The starting design was a 65-residue minibinder modelled against a bacterial cytokinin riboside 5'-monophosphate phosphoribohydrolase.

Target sequence: MKKIVVFAGNDCLFEREKYYYSLALTTGRLLAENGFTVVSGGGPGLMNEVMRGAYQAGGKTIAVCLEVAGRKHTEFATEKYFYQSLPQRQGKLLSYADAFLSLPGGIGTLYEIAAVLALKRKKEINKDLPLILLSDYFQKFQNLLGFMREEGFINNDLLNYYQIALNSQKAVDLLKKYFSSI

Starting design: MTKEELRAMTDKELDDLYISRAMQFENKLARYRAGDEAYKSGSFIPAYKQLFKDIKEVKAENAKQ

Here is the predicted structure of the unmutated complex.
């Protein structure tokens, strides 16, 4: 069963919850319905909602958790693993991936996306593994990468290491297409 | 969420929603108490409390059937 490592924010503004939590929940459901295992950091917010969506659809869900004082972990994981250091937990999380999918999030989500891009550039992981950035939220991120290219900090190859999907169904369709082609 | 939307959910779905939103409420409360500008208004507090009340009322309605 193919494992999709999902990056996601651990909160959002209350007024934006309808959009972001619905997006996360639907994504988790569709991944599970299409036979994918959902792997995440096990935190709150969108991260918790993607796990709930997959769990409620009867999918396998793996939480790769960082121990932080006072932080609760998702109750929607079929398997949980705990780590004491951020570098160790991040390395383990990324190691699960047959593909990557990022929901919107903050700096921790950006860190995870950047790590995948850097590993692809250094050939530490296969550059052809999907990295899907879900939502038009990521259009500004793409603009920043475009500026980095214009200033000579990155090359055109890096801009091909990810795809933006505008909705959950498209993201899942891209994953299905990739796995059927290999 | 409206009570009509909650009534469309199974009891298990209602329990899972409660668990999810309780976790998120505690997370937002911690940020609110820390003075986080994004949560300083506290507008989420009465909304979350109403959601928990509504879930309990819908579950009670279901139990009477």
């Amino acid at each position: 069963m193919k494992k999709i490592v999902v990056f996601a924010g651990n909160d959002c503004l209350f007024e934006r919850e309808k959009y972001y939590y619905s997006l996360a929940l639907t994504t988790g459901r569709l991944l599970a319905e299409n036979g994918f295992t959902v792997v995440s950091g096990g935190g709150p917010g969108l991260m918790n909602e993607v796990m709930r969506g997959a769990y409620q659809a009867g999918g396998k869900t793996i939480a790769v958790c960082l121990e932080v004082a006072g932080r609760k972990h998702t109750e929607f994981a079929t398997e949980k693993y705990f780590y004491q250091s951020l570098p160790q937990r991040q390395g383990k999380l990324l190691s699960y991936a047959d593909a990557f999918l990022s929901l919107p999030g903050g700096i921790g989500t950006l860190y995870e996306i950047a790590a995948v891009l850097a590993l692809k550039r250094k050939k530490e992981i296969n550059k052809d593994l999907p990295l899907i950035l879900l939502s038009d939220y990521f259009q500004k991120f793409q603009n920043l990468l475009g500026f980095m290219r214009e200033e000579g900090f990155i090359n055109n190859d890096l801009l091909n290491y990810y795809q933006i999907a505008l909705n959950s169904q498209k993201a899942v369709d891209l994953l299905k297409k990739y796995f059927s082609s290999i | 969420m409206t009570k009509e939307e909650l009534r469309a959910m199974t009891d298990k779905e209602l329990d899972d929603l409660y668990i999810s939103r309780a976790m998120q409420f505690e997370n937002k409360l911690a940020r609110y108490r820390a003075g986080d500008e994004a949560y300083k208004s506290g507008s989420f507090i009465p909304a979350y409390k109403q959601l928990f009340k509504d879930i309990k009322e819908v579950k009670a309605e279901n139990a009477k059937q």

All structures were computed, and the outcomes reflect predicted interface quality, with no experiments behind them.

The binder's second helix, from Asp16 to Arg31, made most of the contacts, running from target Gln56 and Phe76 past Glu49 and Tyr21 to the loop carrying Asp11. Its third helix rested on target Phe14. This design was the first lead, and each variant was made from and compared with the current lead.

Q24L replaced a glutamine that hydrogen-bonded to target Asp11, Tyr21 and the Gly45 backbone. Predicted binding was reduced. Leucine lay against target Tyr21 and Gly45 but could not hydrogen-bond, and binder Asn27 also lost its bonds to target Asn10 and Asp11. The site probably needed a polar side chain.

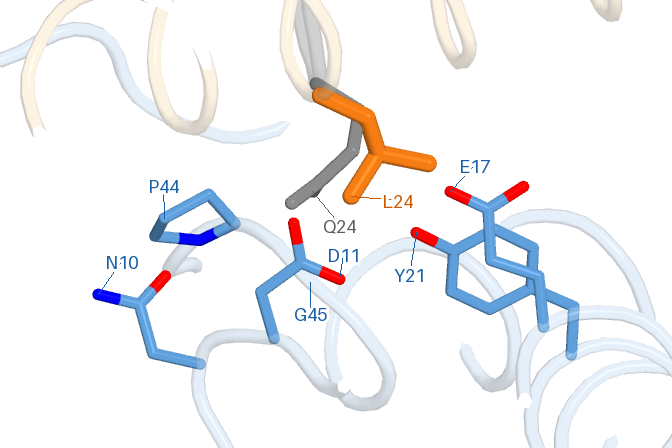
Q24L, with the old side chain gray, the new one orange and target residues, including Asp11, Tyr21 and Gly45, blue. Only one of the repeated predictions is pictured each time, with dashes for its possible hydrogen bonds; the description keeps to bonds found in a majority of the models.

L17W enlarged a leucine that only grazed target Arg52. The design was predicted to bind worse. Tryptophan packed against that arginine, and binder Arg21 gained a salt bridge to target Glu17, so the contacts did not explain the decline.

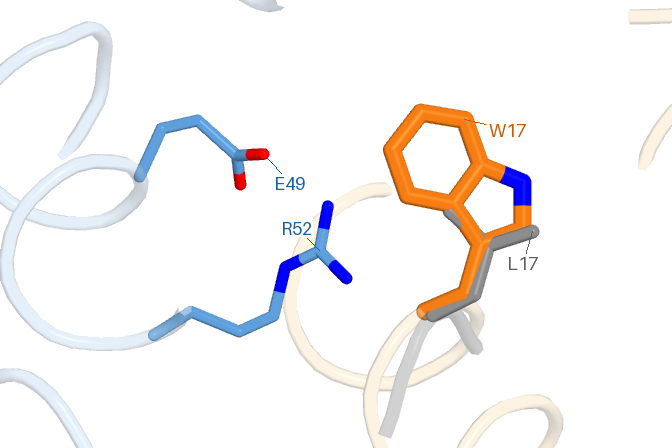
L17W beside target Glu49 and Arg52.

In E26M+Y39R+F44Y, binder Glu26 had no steady contact, Tyr39 hydrogen-bonded to target Asp11 and the Cys12 backbone, and Phe44 lay on target Phe14. Predicted binding was essentially unchanged, and the current lead stayed. Met26 found no partner, Arg39 formed a salt bridge with target Asp11, and Tyr44 kept the aromatic contact, perhaps an even trade overall.

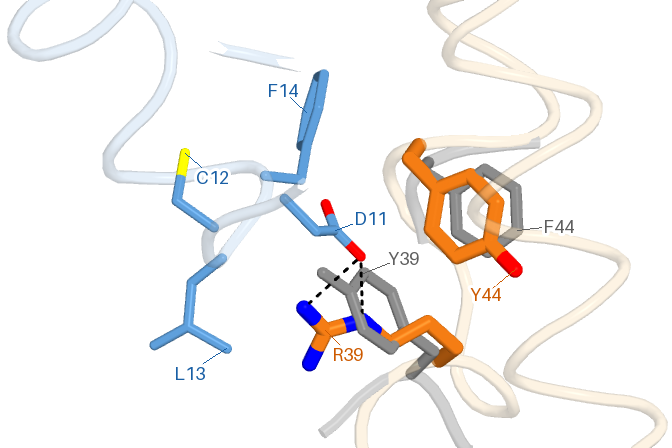
Y39R and F44Y with target Asp11, Cys12, Leu13 and Phe14.

S20A removed the hydroxyl from a serine that hydrogen-bonded to target Asn48 and Glu49 and touched Phe76. The modelled interface improved, and this design became the current lead. Alanine kept only the Phe76 contact, while binder Asn27 gained packing against target Pro44. The serine's bonds may not have repaid the cost of stripping water from its hydroxyl, and alanine also favors a helix.

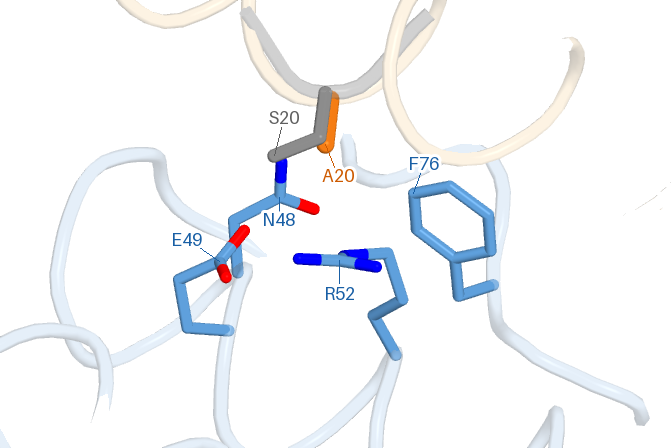
S20A among target Asn48, Glu49, Arg52 and Phe76.

N27D+R31A+F44R altered Asn27, bonded to target Asp11 and the Asn10 backbone; Arg31, salt-bridged to the same aspartate; and Phe44, on target Phe14. The design was predicted to bind far worse. Arg44 bridged to target Asp11 and Glu17, but Asp27 only touched target Pro44, Ala31 made no steady contact, and binder Lys28 lost its bridge to Glu17. Placing an acid near target Asp11 may have contributed.

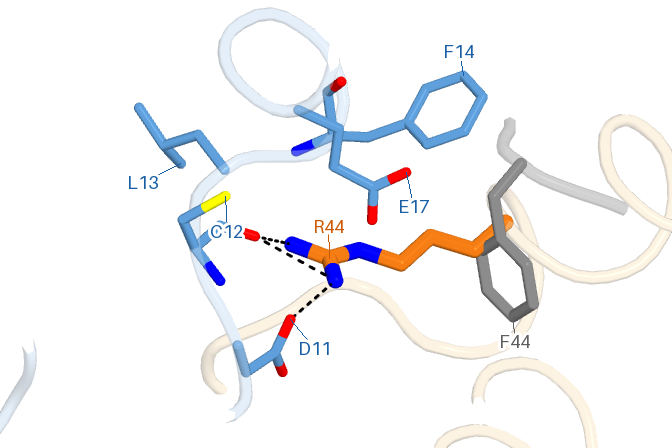
F44R with target Asp11, Cys12, Phe14 and Glu17.

N27Y+K40V changed the same hydrogen-bonding asparagine and a loop lysine with no lasting target contact. Predicted binding fell sharply. The binder could not be placed reliably, leaving no contacts to interpret and no way to assign the loss to either substitution.

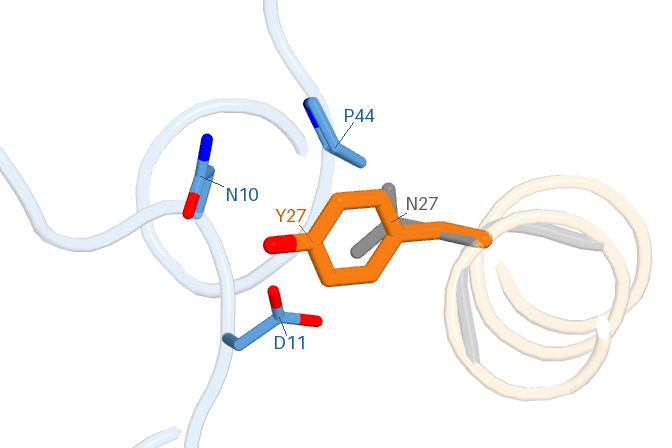
N27Y overlaid on the current lead's pose, near target Asn10, Asp11 and Pro44.

I19T+N27Y+S43K replaced Asn27 along with Ile19, which lay on target Glu75 and Phe76, and Ser43, which brushed target Phe14 and Glu15. Predicted binding improved, and all three substitutions joined S20A in the current lead. Thr19 and Lys43 made the same contacts as their predecessors. Tyr27 spread across target Asn10, Asp11 and Pro44, and binder Gln24 gained a bond to the Asn10 backbone. The ring may have covered these loops well, but its effect was not isolated, and the contrast with N27Y+K40V showed that the accompanying substitutions mattered.

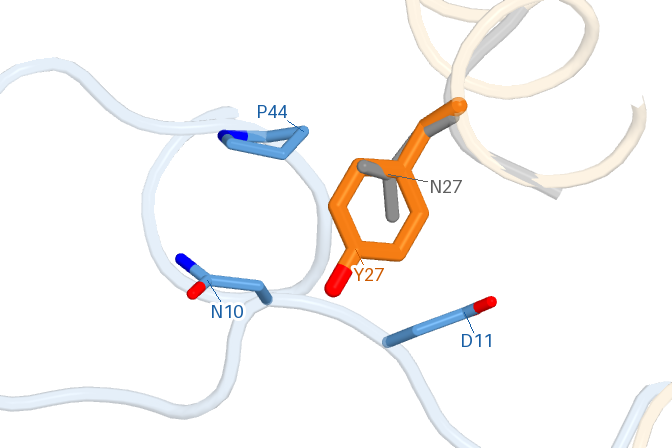
N27Y with target Asn10, Asp11 and Pro44.

Y27R+F44W exchanged that tyrosine and the phenylalanine resting on target Phe14. The modelled interface deteriorated. Trp44 still met Phe14, whereas Arg27 touched only target Pro44, making lost coverage of Asn10 and Asp11 a plausible cause.

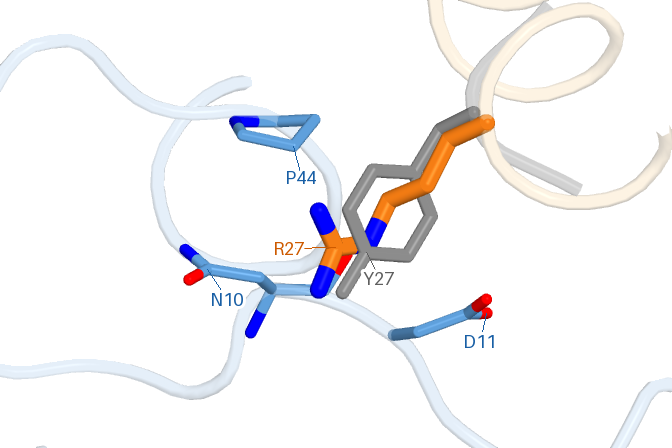
Y27R with target Asn10, Asp11 and Pro44.

T19Y+Q24M changed Thr19, on target Glu75 and Phe76, and Gln24, bonded to target Asp11 and the Asn10 and Gly45 backbones. Predicted binding was greatly reduced. Tyr19 kept the same partners, while Met24 lay against target Asp11 and Tyr21 without hydrogen bonds. As with Q24L, losing the amide probably hurt.

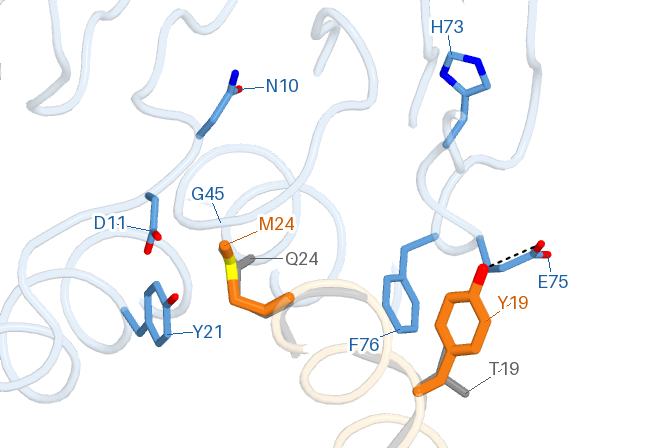
Q24M and T19Y with target residues including Asp11, Tyr21, Glu75 and Phe76.

E13I replaced a glutamate at the very edge of contact with target Gln56. The design was predicted to bind much worse. Isoleucine was equally peripheral, yet binder Arg21 came off target Tyr21, and binder Gln24 lost its bonds to target Asn10 and Asp11. The effect seemed indirect, with no local explanation.

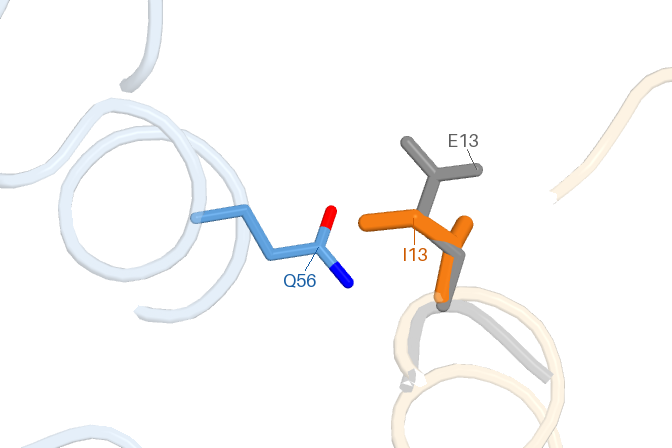
E13I near target Gln56.

A8K+Y18F+Y32K altered three binder residues that made no steady target contact. Predicted binding dropped steeply, and no dependable pose emerged. A disturbance of the binder's own fold was possible, but the contacts offered no evidence.

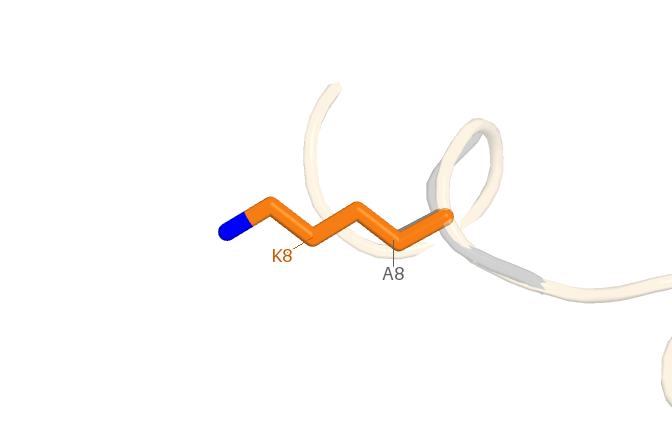
A8K overlaid on the current lead's pose, with no target residue close enough to draw.

D16Q+Q24R+Y39V replaced Asp16, which bonded to target Gln56 and touched Phe76, and Gln24 and Tyr39, both bonded to target Asp11. The modelled interface deteriorated severely. Gln16 kept its partners, but Val39 scarcely reached Asp11. Arg24 traded the glutamine's hydrogen bonds for salt bridges to target Glu17 and Glu49, while binder Arg21 lost its own bridge to Glu49. The arginines may have competed for that acid.

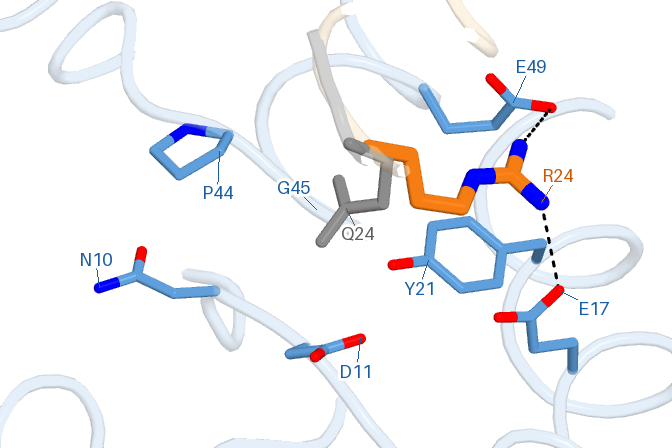
Q24R among target residues including Asp11, Glu17, Tyr21 and Glu49.

A20R put a long, charged side chain where alanine touched target Phe76. The design was predicted to bind far worse and had no reliable placement. Arginine probably did not fit this close approach, and nearby target Arg52 could have repelled it.

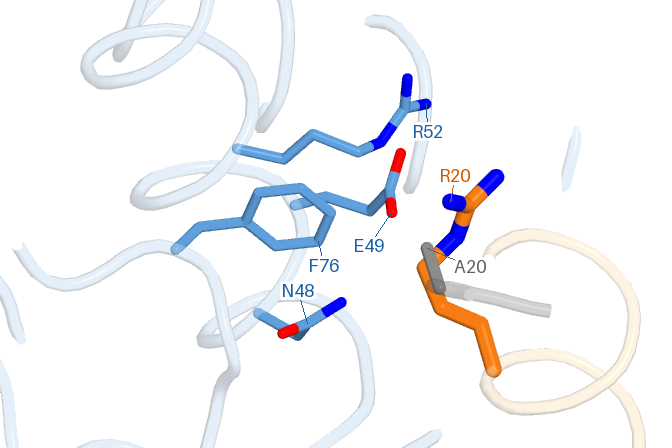
A20R with target Asn48, Glu49, Arg52 and Phe76.

Y32K+A38N changed a second-helix tyrosine and a loop alanine, neither in steady contact with the target. Predicted binding improved, and both substitutions entered the current lead. Asn38 reached target Leu13 and Lys32 stayed off the interface, while binder Lys28 lost its packing against target Asp11 and its bond to the Cys12 backbone. The new loop contact may have helped, although neither substitution was tested alone.

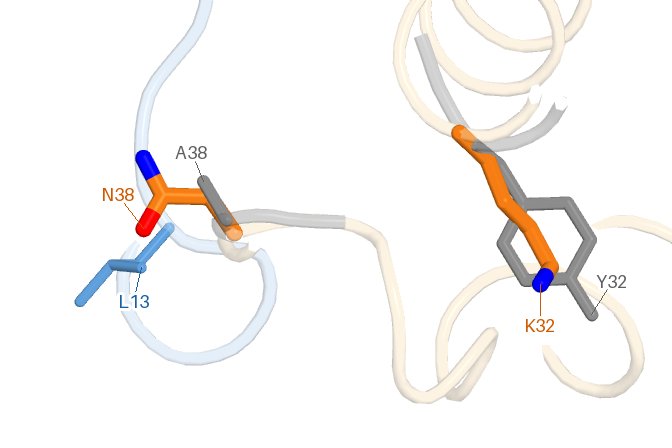
A38N and Y32K with target Leu13.

L17W+M23Q+A47L replaced Leu17, which skimmed target Arg52; Met23, on target Pro44 and His73; and Ala47, on target Phe14. Predicted binding was much reduced. The binder shifted, with Trp17 now on target Glu17, Lys18 and Tyr21, Gln23 bonded to target Asn48, and Leu47 still on Phe14. Binder Asp16 lost target Gln56 and Phe76, suggesting that the new contacts came at the expense of better ones.

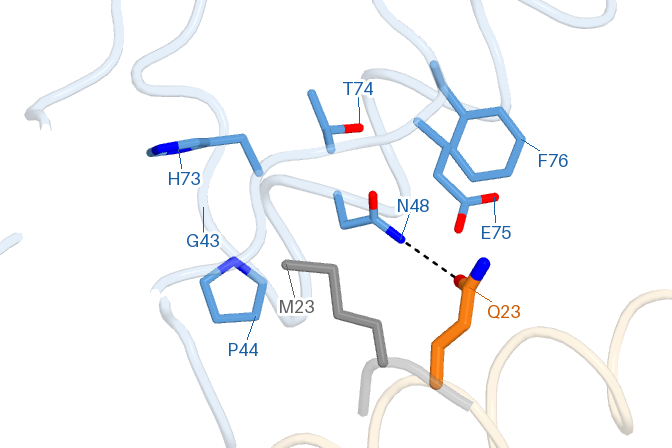
M23Q among target residues including Pro44, Asn48 and His73.

A20V+F44Y+A47Q altered the alanine on target Phe76 and two residues on target Phe14. The modelled interface deteriorated markedly. Val20 lay against target Tyr21, Glu49 and Arg52, Tyr44 lost steady contact, and Gln47 added a bond to target Glu15. Binder Asp16 and Thr19 both left Phe76. Branched valine may have displaced the helix, consistent with limited room at position 20.

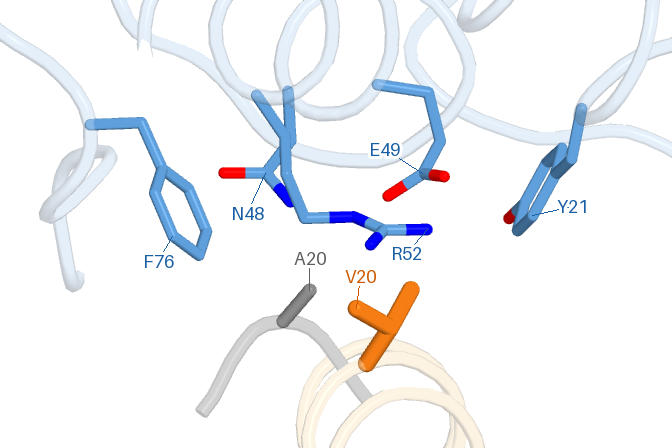
A20V with target Tyr21, Asn48, Glu49, Arg52 and Phe76.

D16E+K28D lengthened the aspartate on target Gln56 and Phe76 and reversed the charge of the lysine bridging target Asp11 and Glu17. The design was predicted to bind far worse, with no trustworthy pose. Repulsion between Asp28 and those acids was a likely cause, though D16E may have contributed.

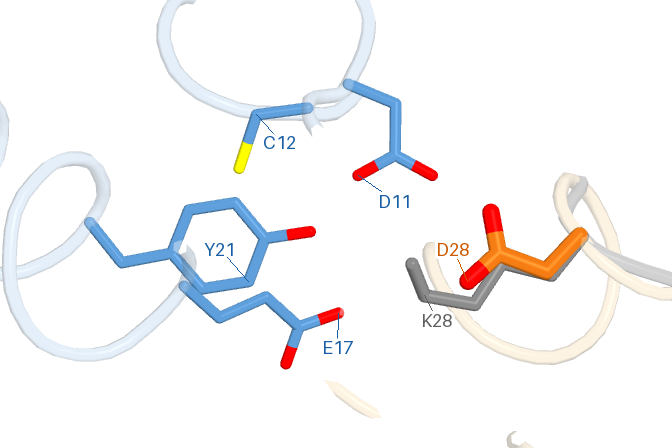
K28D overlaid on the current lead's pose, near target Asp11, Cys12, Glu17 and Tyr21.

D16L+E26D replaced the same aspartate and shortened Glu26, which in the current lead formed a salt bridge with target Lys72. Predicted binding was greatly reduced, and the binder's position was uncertain. Leucine could not supply the hydrogen bond to target Gln56, and the shorter acid may have fallen short of Lys72.

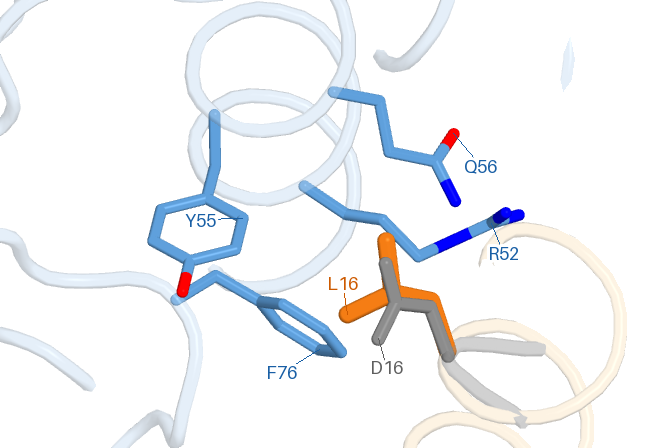
D16L overlaid on the current lead's pose, near target Arg52, Tyr55, Gln56 and Phe76.

The best design overall carried I19T+S20A+N27Y+Y32K+A38N+S43K. It had a confidently modelled interface and was predicted to bind far better than the start.

Final design: MTKEELRAMTDKELDDLYTARAMQFEYKLARKRAGDENYKSGKFIPAYKQLFKDIKEVKAENAKQ

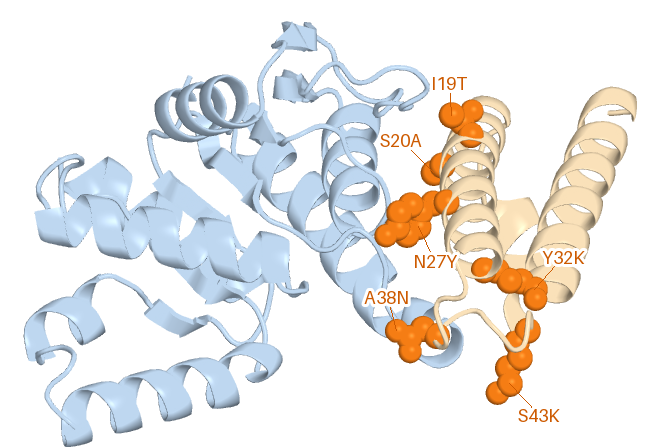
The final complex, with the target pale blue, the binder pale orange and side chains that differ from the start as orange spheres.

The predictions favored a helix with a small alanine at position 20 against target Phe76, supported by Thr19 and by Asp16, which also bonded to target Gln56. Position 24 favored glutamine, whose amide reached target Asp11 and the Asn10 and Gly45 backbones. Single substitutions supported the preferences at 20 and 24; the other contact preferences rested on combined substitutions or the final model.

In that model, binder Met23 and aromatic Tyr27 covered target Pro44, Asn38 and Tyr39 met target Leu13 and Asp11, and Phe44, Ala47 and Tyr48 gave target Phe14 a largely nonpolar seat. Charges were complementary: Arg21 with target Glu49, Lys28 with target Asp11 and Glu17, Lys43 with target Glu15, and Glu26 with target Lys72. Bulk at binder position 17 or 20, a nonpolar residue at 24, isoleucine at 13 and, less certainly, acids at 27 or 28 were expected to hurt, as were new contacts that pulled the helix off target Phe76.